# Nanobody variants against an Erythrobacter anti-sigma factor antagonist

The target, an anti-sigma factor antagonist from Erythrobacter: MTGAELDWKTEERGSALIIAPSGRVDESTADNFKTNLIEHVKAAPANAVIDLAGIDYMSSRGLRALTLAQRAGQETDTTIVLARPNETMREILAISRYDMVFRVADTIEDAIGH

The starting nanobody, numbered sequentially rather than by an antibody scheme: EVQLLESGGGEVQPGGSLRLSCAASGFTFSDHSLSWYRQAPGKQREWVSTINALGATFYAESVKGRFTISRDNAKNTLYLQMSSLRAEDTAVYYCAKEDKDVSPRYARIEYYWGQGTLVTVKP

Computed backbone of the complex, before any changes:
């Protein structure tokens, strides 16, 4: 079930689940982003790759949802990798220092790590 | 140091069954996800199955319904029950554990590997 303001796509690739939301993560979508992200991370085999290519912008509530998803992944020993942030998202991750906390990859292939 | 030792491989007729084991040491077994991979001659290593730390199981589409992954946390042992074996299942099977000590700035997921156990499905 997708959130009202965001579209979600998933794809299994080996031991990774590729999780690809599309849209803006703002006040109106942040709760849907959080809930769906955590559900997908819990469904991932060993790795969850969050493909940010479709994300235009992310608020501080969206960044918090990433932190909560990381905690959920720790319960299952699931590693989260952020992939393909656009220029805006790269800047947001850098300013917030989330690029110091999360693995960030330029491509899905780099994120998967085979 | 992390050690993973596979066993249980062998020759089997099509439609047959084998059970693989992986004895693990050097880490707190129950806290970690564990996986099986396989590599056929001349092919890249491919994922077969994962069991996470809470016991949830995941399978590659090619083995779903035929293979069952399980773990025994008291014995630090991972299992792969293989049934309905086919010629294309012929491969060296590897037990794998993700290397969590990799620096955050490395995006690539790295693994510890066992030495592997050969499964041959005869034509």
């Amino acid at each position: 079930m997708t959130g009202a303001e965001l579209d979600w796509k998933t794809e299994e690739r080996g031991s990774a689940l590729i999780i690809a939301p599309s849209g803006r993560v703002d006040e109106s979508t942040a709760d849907n982003f959080k809930t769906n992200l955590i559900e997908h991370v819990k469904a991932a085999p060993a790795n969850a790759v969050i493909d940010l290519a479709g994300i235009d912008y992310m608020s501080s509530r969206g960044l918090r949802a990433l932190t909560l998803a990381q905690r959920a992944g720790q319960e299952t020993d699931t590693t989260i990798v952020l992939a393909r942030p656009n220029e805006t998202m790269r800047e947001i991750l850098a300013i917030s220092r989330y690029d110091m906390v999360f693995r960030v990859a330029d491509t899905i292939e780099d994120a998967i790590g085979h | 140091e992390v050690q993973l030792l596979e066993s249980g491989g062998g020759e089997v007729q099509p439609g047959g069954s084998l059970r693989l084991s992986c004895a693990a040491s050097g880490f707190t077994f129950s806290d970690h996800s564990l996986s099986w991979y396989r590599q056929a001659p001349g092919k890249q290593r491919e994922w077969v199955s994962t069991i996470n730390a809470l016991g949830a199981t995941f399978y590659a589409e090619s083995v779903k319904g035929r293979f069952t992954i399980s773990r025994d946390n008291a014995k630090n042992t991972l299992y792969l029950q293989m049934s309905s074996l086919r010629a294309e299942d012929t491969a060296v099977y590897y037990c794998a554990k993700e290397d969590k000590d990799v620096s955050p700035r490395y995006a690539r997921i790295e693994y510890y590997w066992g030495q592997g156990t050969l499964v041959t499905v005869k034509p």

All structures and binding outcomes here are computed predictions, and none comes from an experiment.

## K100→N

K100→N is predicted to impair binding, so the starting design remains the current lead. This CDR3 lysine forms a salt bridge with target D77 and a hydrogen bond with target T79. The variant cannot be placed reliably, but a shorter, neutral asparagine would forfeit the charge pairing.

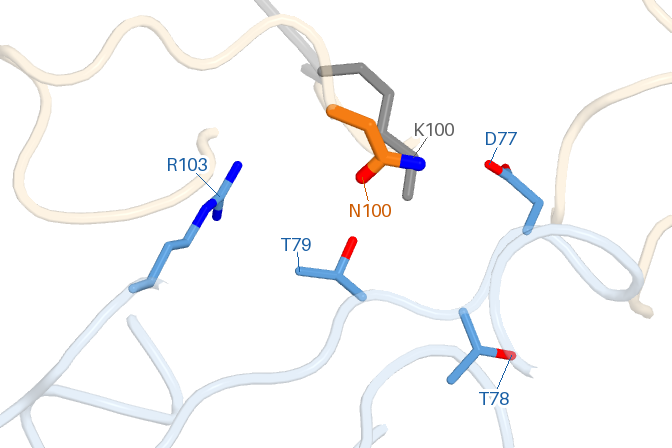
K100→N overlaid on the earlier pose, with the old side chain gray, the new one orange and target residues, including D77 and T79, blue. Dashes in these pictures mark polar contacts in a single prediction; the text follows the consensus of the predictions, so the two can differ.

## S33→R/N52→T

S33→R/N52→T gives a much poorer predicted binder, with no dependable pose. In the lead, CDR1's S33 hydrogen-bonds to the backbone of target T76 and D77, while CDR2's N52 rests against that same threonine. Arginine may crowd this close approach, though either mutation could be responsible.

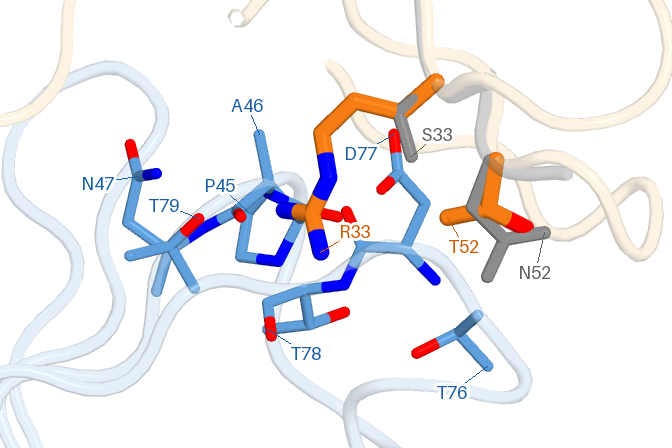
S33→R/N52→T superimposed on the earlier pose, near target T76 and D77.

## F58→I/A107→G

Predicted binding falls sharply with F58→I/A107→G. The lead's F58, in CDR2, lies against target loop residues A44 and P45, and its A107, in CDR3, meets target A105. Both replacements remove nonpolar surface, a plausible cost, although the new arrangement is uncertain.

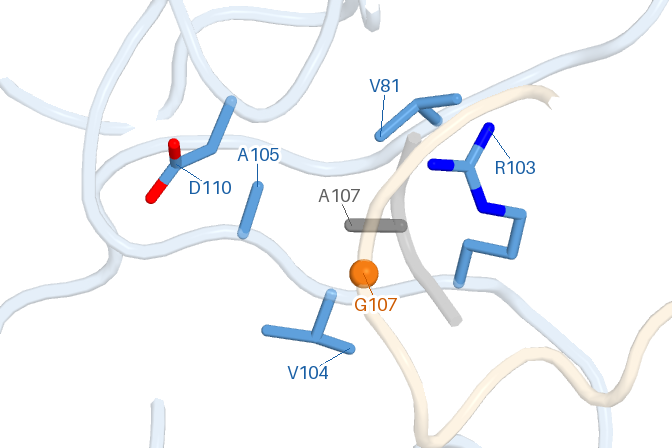
A107→G beside target R103, V104 and A105.

## F58→L/R108→N

F58→L/R108→N is predicted to impair binding greatly and yields no trustworthy pose. Leucine replaces the ring lying on target A44 and P45, while asparagine shortens the CDR3 side chain that reaches target G113. Hydrophobicity alone may not substitute for a flat aromatic face.

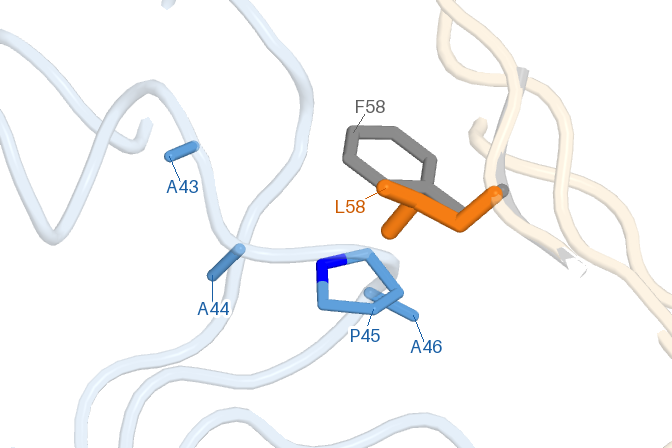
F58→L on the earlier pose, beside target A44 and P45.

## R108→Y/Y111→V

The R108→Y/Y111→V variant is a far poorer predicted binder, and its placement is unresolved. Besides changing the residue against target G113, it removes the CDR3 tyrosine that hydrogen-bonds to target S15 and N47. Valine's side chain cannot make those bonds, which may contribute to the loss.

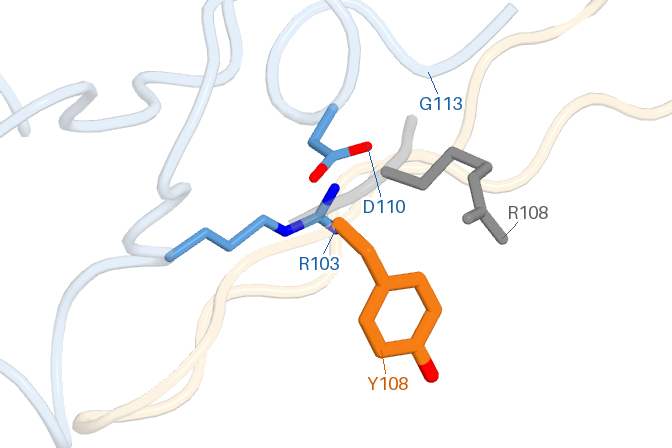
R108→Y overlaid on the earlier pose, near target R103, D110 and G113.

## D31→L

D31→L is predicted to improve binding, and this variant becomes the current lead. Both residues at this CDR1 position only graze target D77, and elsewhere binder I109 loses contact with target I112. Removing a negative charge near an aspartate could help, but the contacts do not explain the gain.

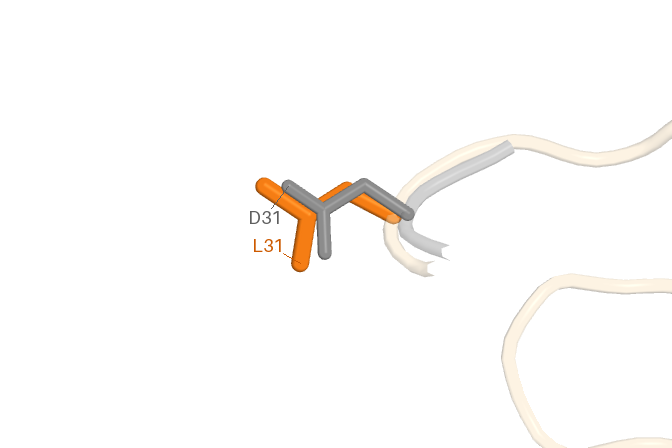
D31→L, with no target residue near enough to draw.

## H32→Y/F58→L

With H32→Y/F58→L, predicted binding is much weaker than the new lead's, and no convincing pose emerges. The lead's H32, in CDR1, hydrogen-bonds to target D77, and its F58 covers target A43, A44 and P45. Leucine has now fared badly with two different partners, casting suspicion on the loss of the phenyl ring.

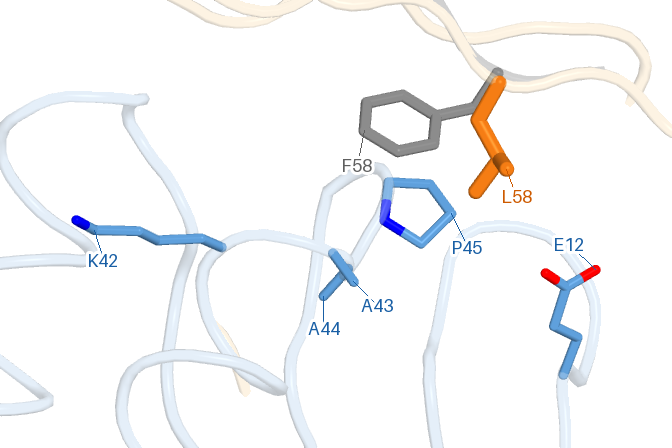
F58→L superimposed on the earlier pose, by target A43, A44 and P45.

## S33→G/Y106→I

S33→G/Y106→I leaves predicted binding about the same, and the lead is kept. Glycine gives up serine's side-chain hydrogen bonds but retains a backbone bond to target D77. In CDR3, isoleucine brushes target R103 just as tyrosine does. The serine hydroxyl thus looks dispensable, unless the two mutations offset each other.

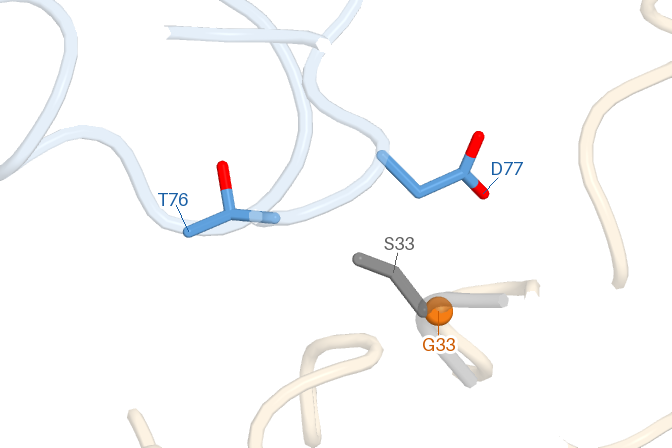
S33→G next to target T76 and D77.

## P104→R/Y106→R

P104→R/Y106→R makes a poorer predicted binder. In the lead's CDR3, P104 skims the target from M100 to R103, and Y106 skims the last of these. The new R104 brings positive charge close to target R103, suggesting repulsion, while binder R106 finds no steady partner. Binder I109 regains target I112, evidently without compensating.

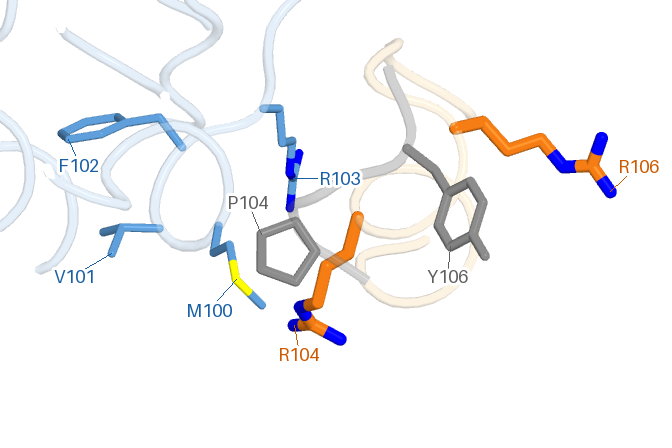
P104→R/Y106→R near target M100, V101, F102 and R103.

## N52→T/A53→G

N52→T/A53→G is predicted to impair binding severely. Both original CDR2 residues sit against the target's helical T76, and binder A53 adds a hydrogen bond between the backbones. A branched threonine and a flexible glycine might disturb this fit, but there is no reliable pose to confirm it.

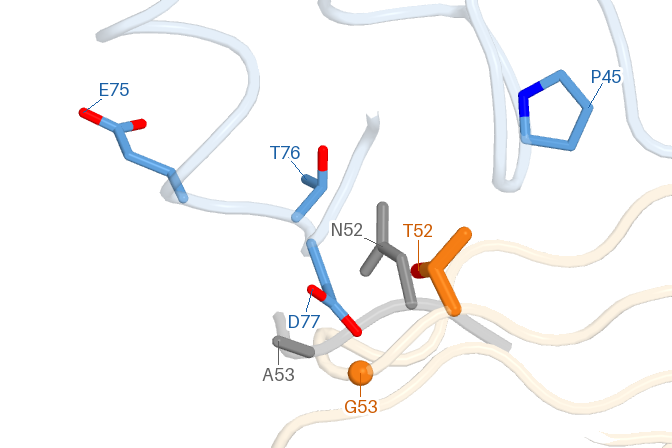
N52→T/A53→G beside target E75, T76 and D77.

## H32→S/R108→G

H32→S/R108→G gives a better predicted binder and takes over as the current lead, retaining L31. Serine loses histidine's hydrogen bond to target D77. Binder R108, by now only grazing target R103, D110 and H114, gives way to a glycine whose backbone hydrogen-bonds to target R103. Binder I109 also gains packing against target T79 and I112. Shedding a bulky cation may let CDR3 settle closer, though neither mutation is tested alone.

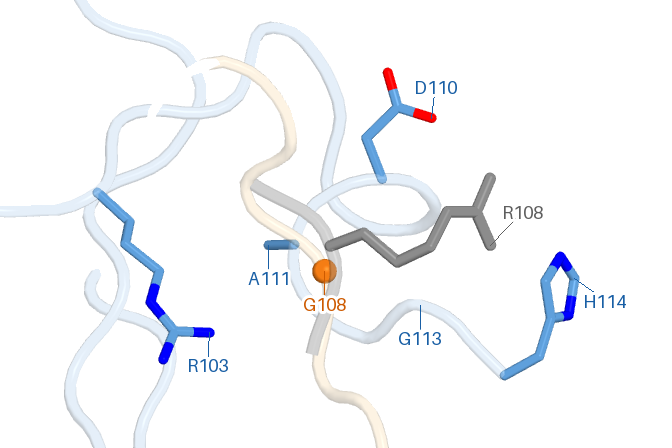
R108→G among target R103, D110 and H114.

## L31→D

The reversal L31→D makes little difference to predicted binding, so leucine stays. Either residue has only marginal contact with target D77. Leucine's earlier advantage therefore seems to depend on the surrounding sequence.

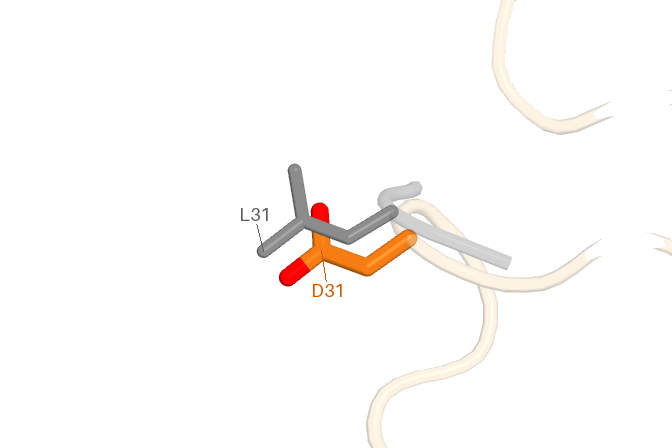
L31→D, with no target residue within drawing range.

## A107→S/Y111→D

Predicted binding drops steeply with A107→S/Y111→D, leaving the pose uncertain. Serine adds polarity where alanine meets target A105, and aspartate is probably too short to bridge target S15 and N47 as tyrosine does. Both replacements of binder Y111 accompany large losses, although each has a partner mutation.

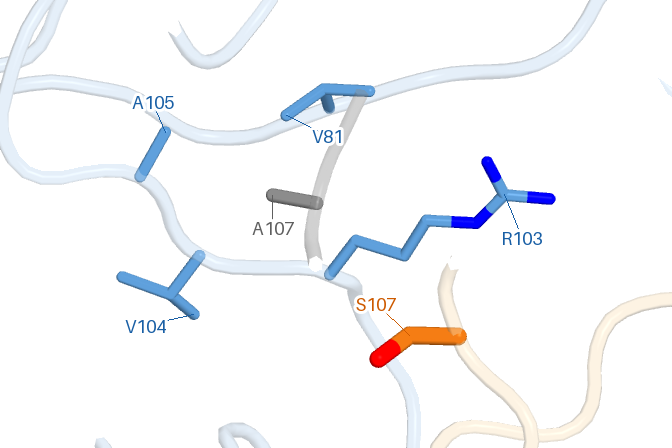
A107→S on the earlier pose, near target V104 and A105.

## F58→M/Y106→L

F58→M/Y106→L is a much poorer predicted binder. Methionine keeps target P45 but loses A43 and A44, while leucine, like tyrosine, hardly engages target R103. Binder A53 lets go of target T76, and binder S33 loses its bond to the target's D77 backbone as binder K100 gains one. Since a similar mutation at binder position 106 appears tolerated, the missing phenylalanine is the likelier cause.

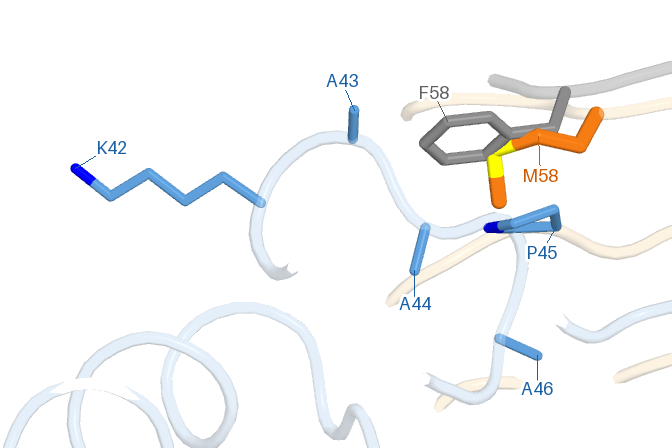
F58→M beside target A43, A44 and P45.

## S32→D/L54→I

S32→D/L54→I is predicted to weaken binding greatly, and no credible pose results. In the lead, S32 lies near target D77, where an added carboxylate could be repelled. The lead's L54, in CDR2, leans on target E75 and T76, and isoleucine's different branching may fit that helix less well.

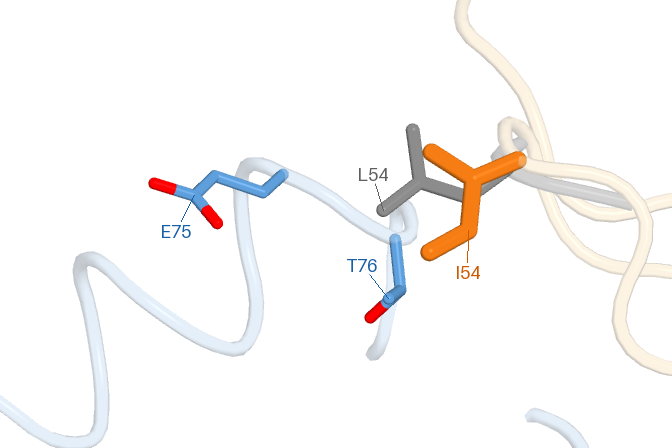
L54→I overlaid on the earlier pose, by target E75 and T76.

## T50→I/F58→Y

The CDR2 pair T50→I/F58→Y strongly impairs predicted binding. Binder position 50 trades target P45 for S15 while keeping A46, and tyrosine holds only target P45, losing A43 and A44. In the framework, Y37 loses its bond to target S15, and W47 its contact with target P45. The bond to the target's D77 backbone again passes from binder S33 to K100. This region appears to have little room for extra bulk.

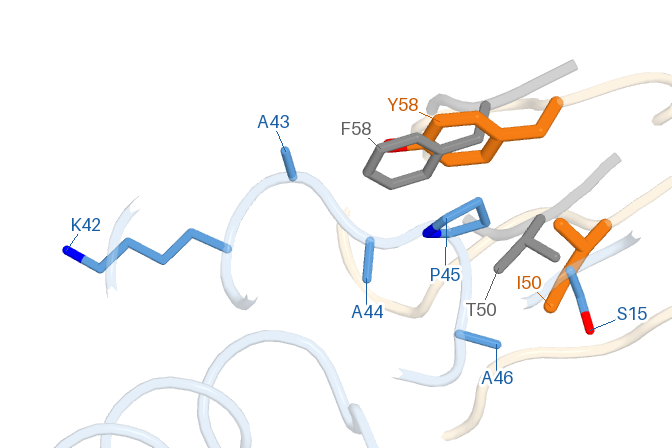
T50→I/F58→Y near target S15, A44, P45 and A46.

## P104→I/A107→Q

P104→I/A107→Q is predicted to improve binding, and both mutations join the lead. Where proline has no steady contact, isoleucine nestles against target M100, V101, F102 and R103, a largely hydrophobic stretch. Glutamine preserves alanine's contact with target A105, reaches target D110 and hydrogen-bonds to both the backbone and side chain of target D106.

The backbones of binder V102, S103 and Y106 also gain hydrogen bonds to target R103. Together these gains apparently outweigh the loss of binder E98's salt bridge to that arginine and binder I109's contact with target I112.

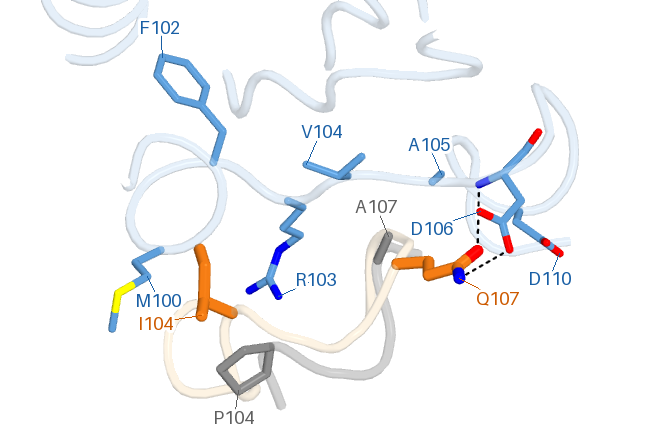
P104→I/A107→Q with target M100, F102, R103, A105 and D106.

## The final design and what the target favors

The best design carries D31→L/H32→S/P104→I/A107→Q/R108→G. It is a far better predicted binder than the start, with an interface modelled at moderate confidence.

Its sequence: EVQLLESGGGEVQPGGSLRLSCAASGFTFSLSSLSWYRQAPGKQREWVSTINALGATFYAESVKGRFTISRDNAKNTLYLQMSSLRAEDTAVYYCAKEDKDVSIRYQGIEYYWGQGTLVTVKP

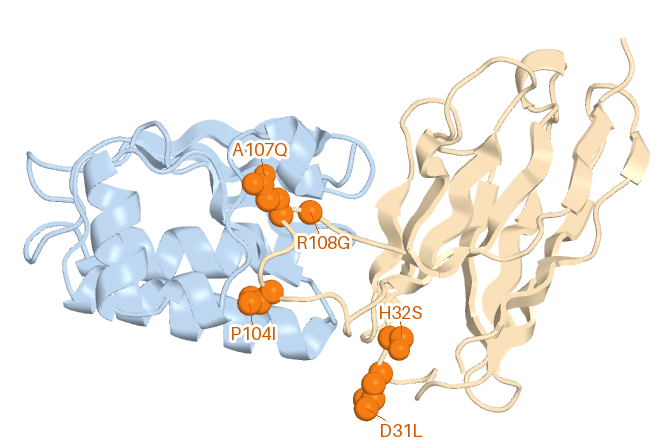
The final complex, with the target pale blue, the binder pale orange and side chains that differ from the start as orange spheres.

The predictions favor phenylalanine at binder position 58 against target A43 to P45, with threonine at binder position 50 and framework Y37 and W47 nearby. They favor keeping binder N52, A53 and L54 around target T76, with a small residue at binder position 33. In CDR3, K100 supplies a positive partner for target D77, E98 and Y111 hydrogen-bond around target N47, and I109 adds nonpolar packing.

Near target R103, the preferred combination is a hydrophobic residue at binder position 104, a long polar one at 107 and glycine at 108. The predictions argue against added positive charge there, added bulk at binder positions 33 and 50, and replacing binder F58, K100 or Y111. Most of these preferences come from paired mutations, so the contribution of each position remains an inference.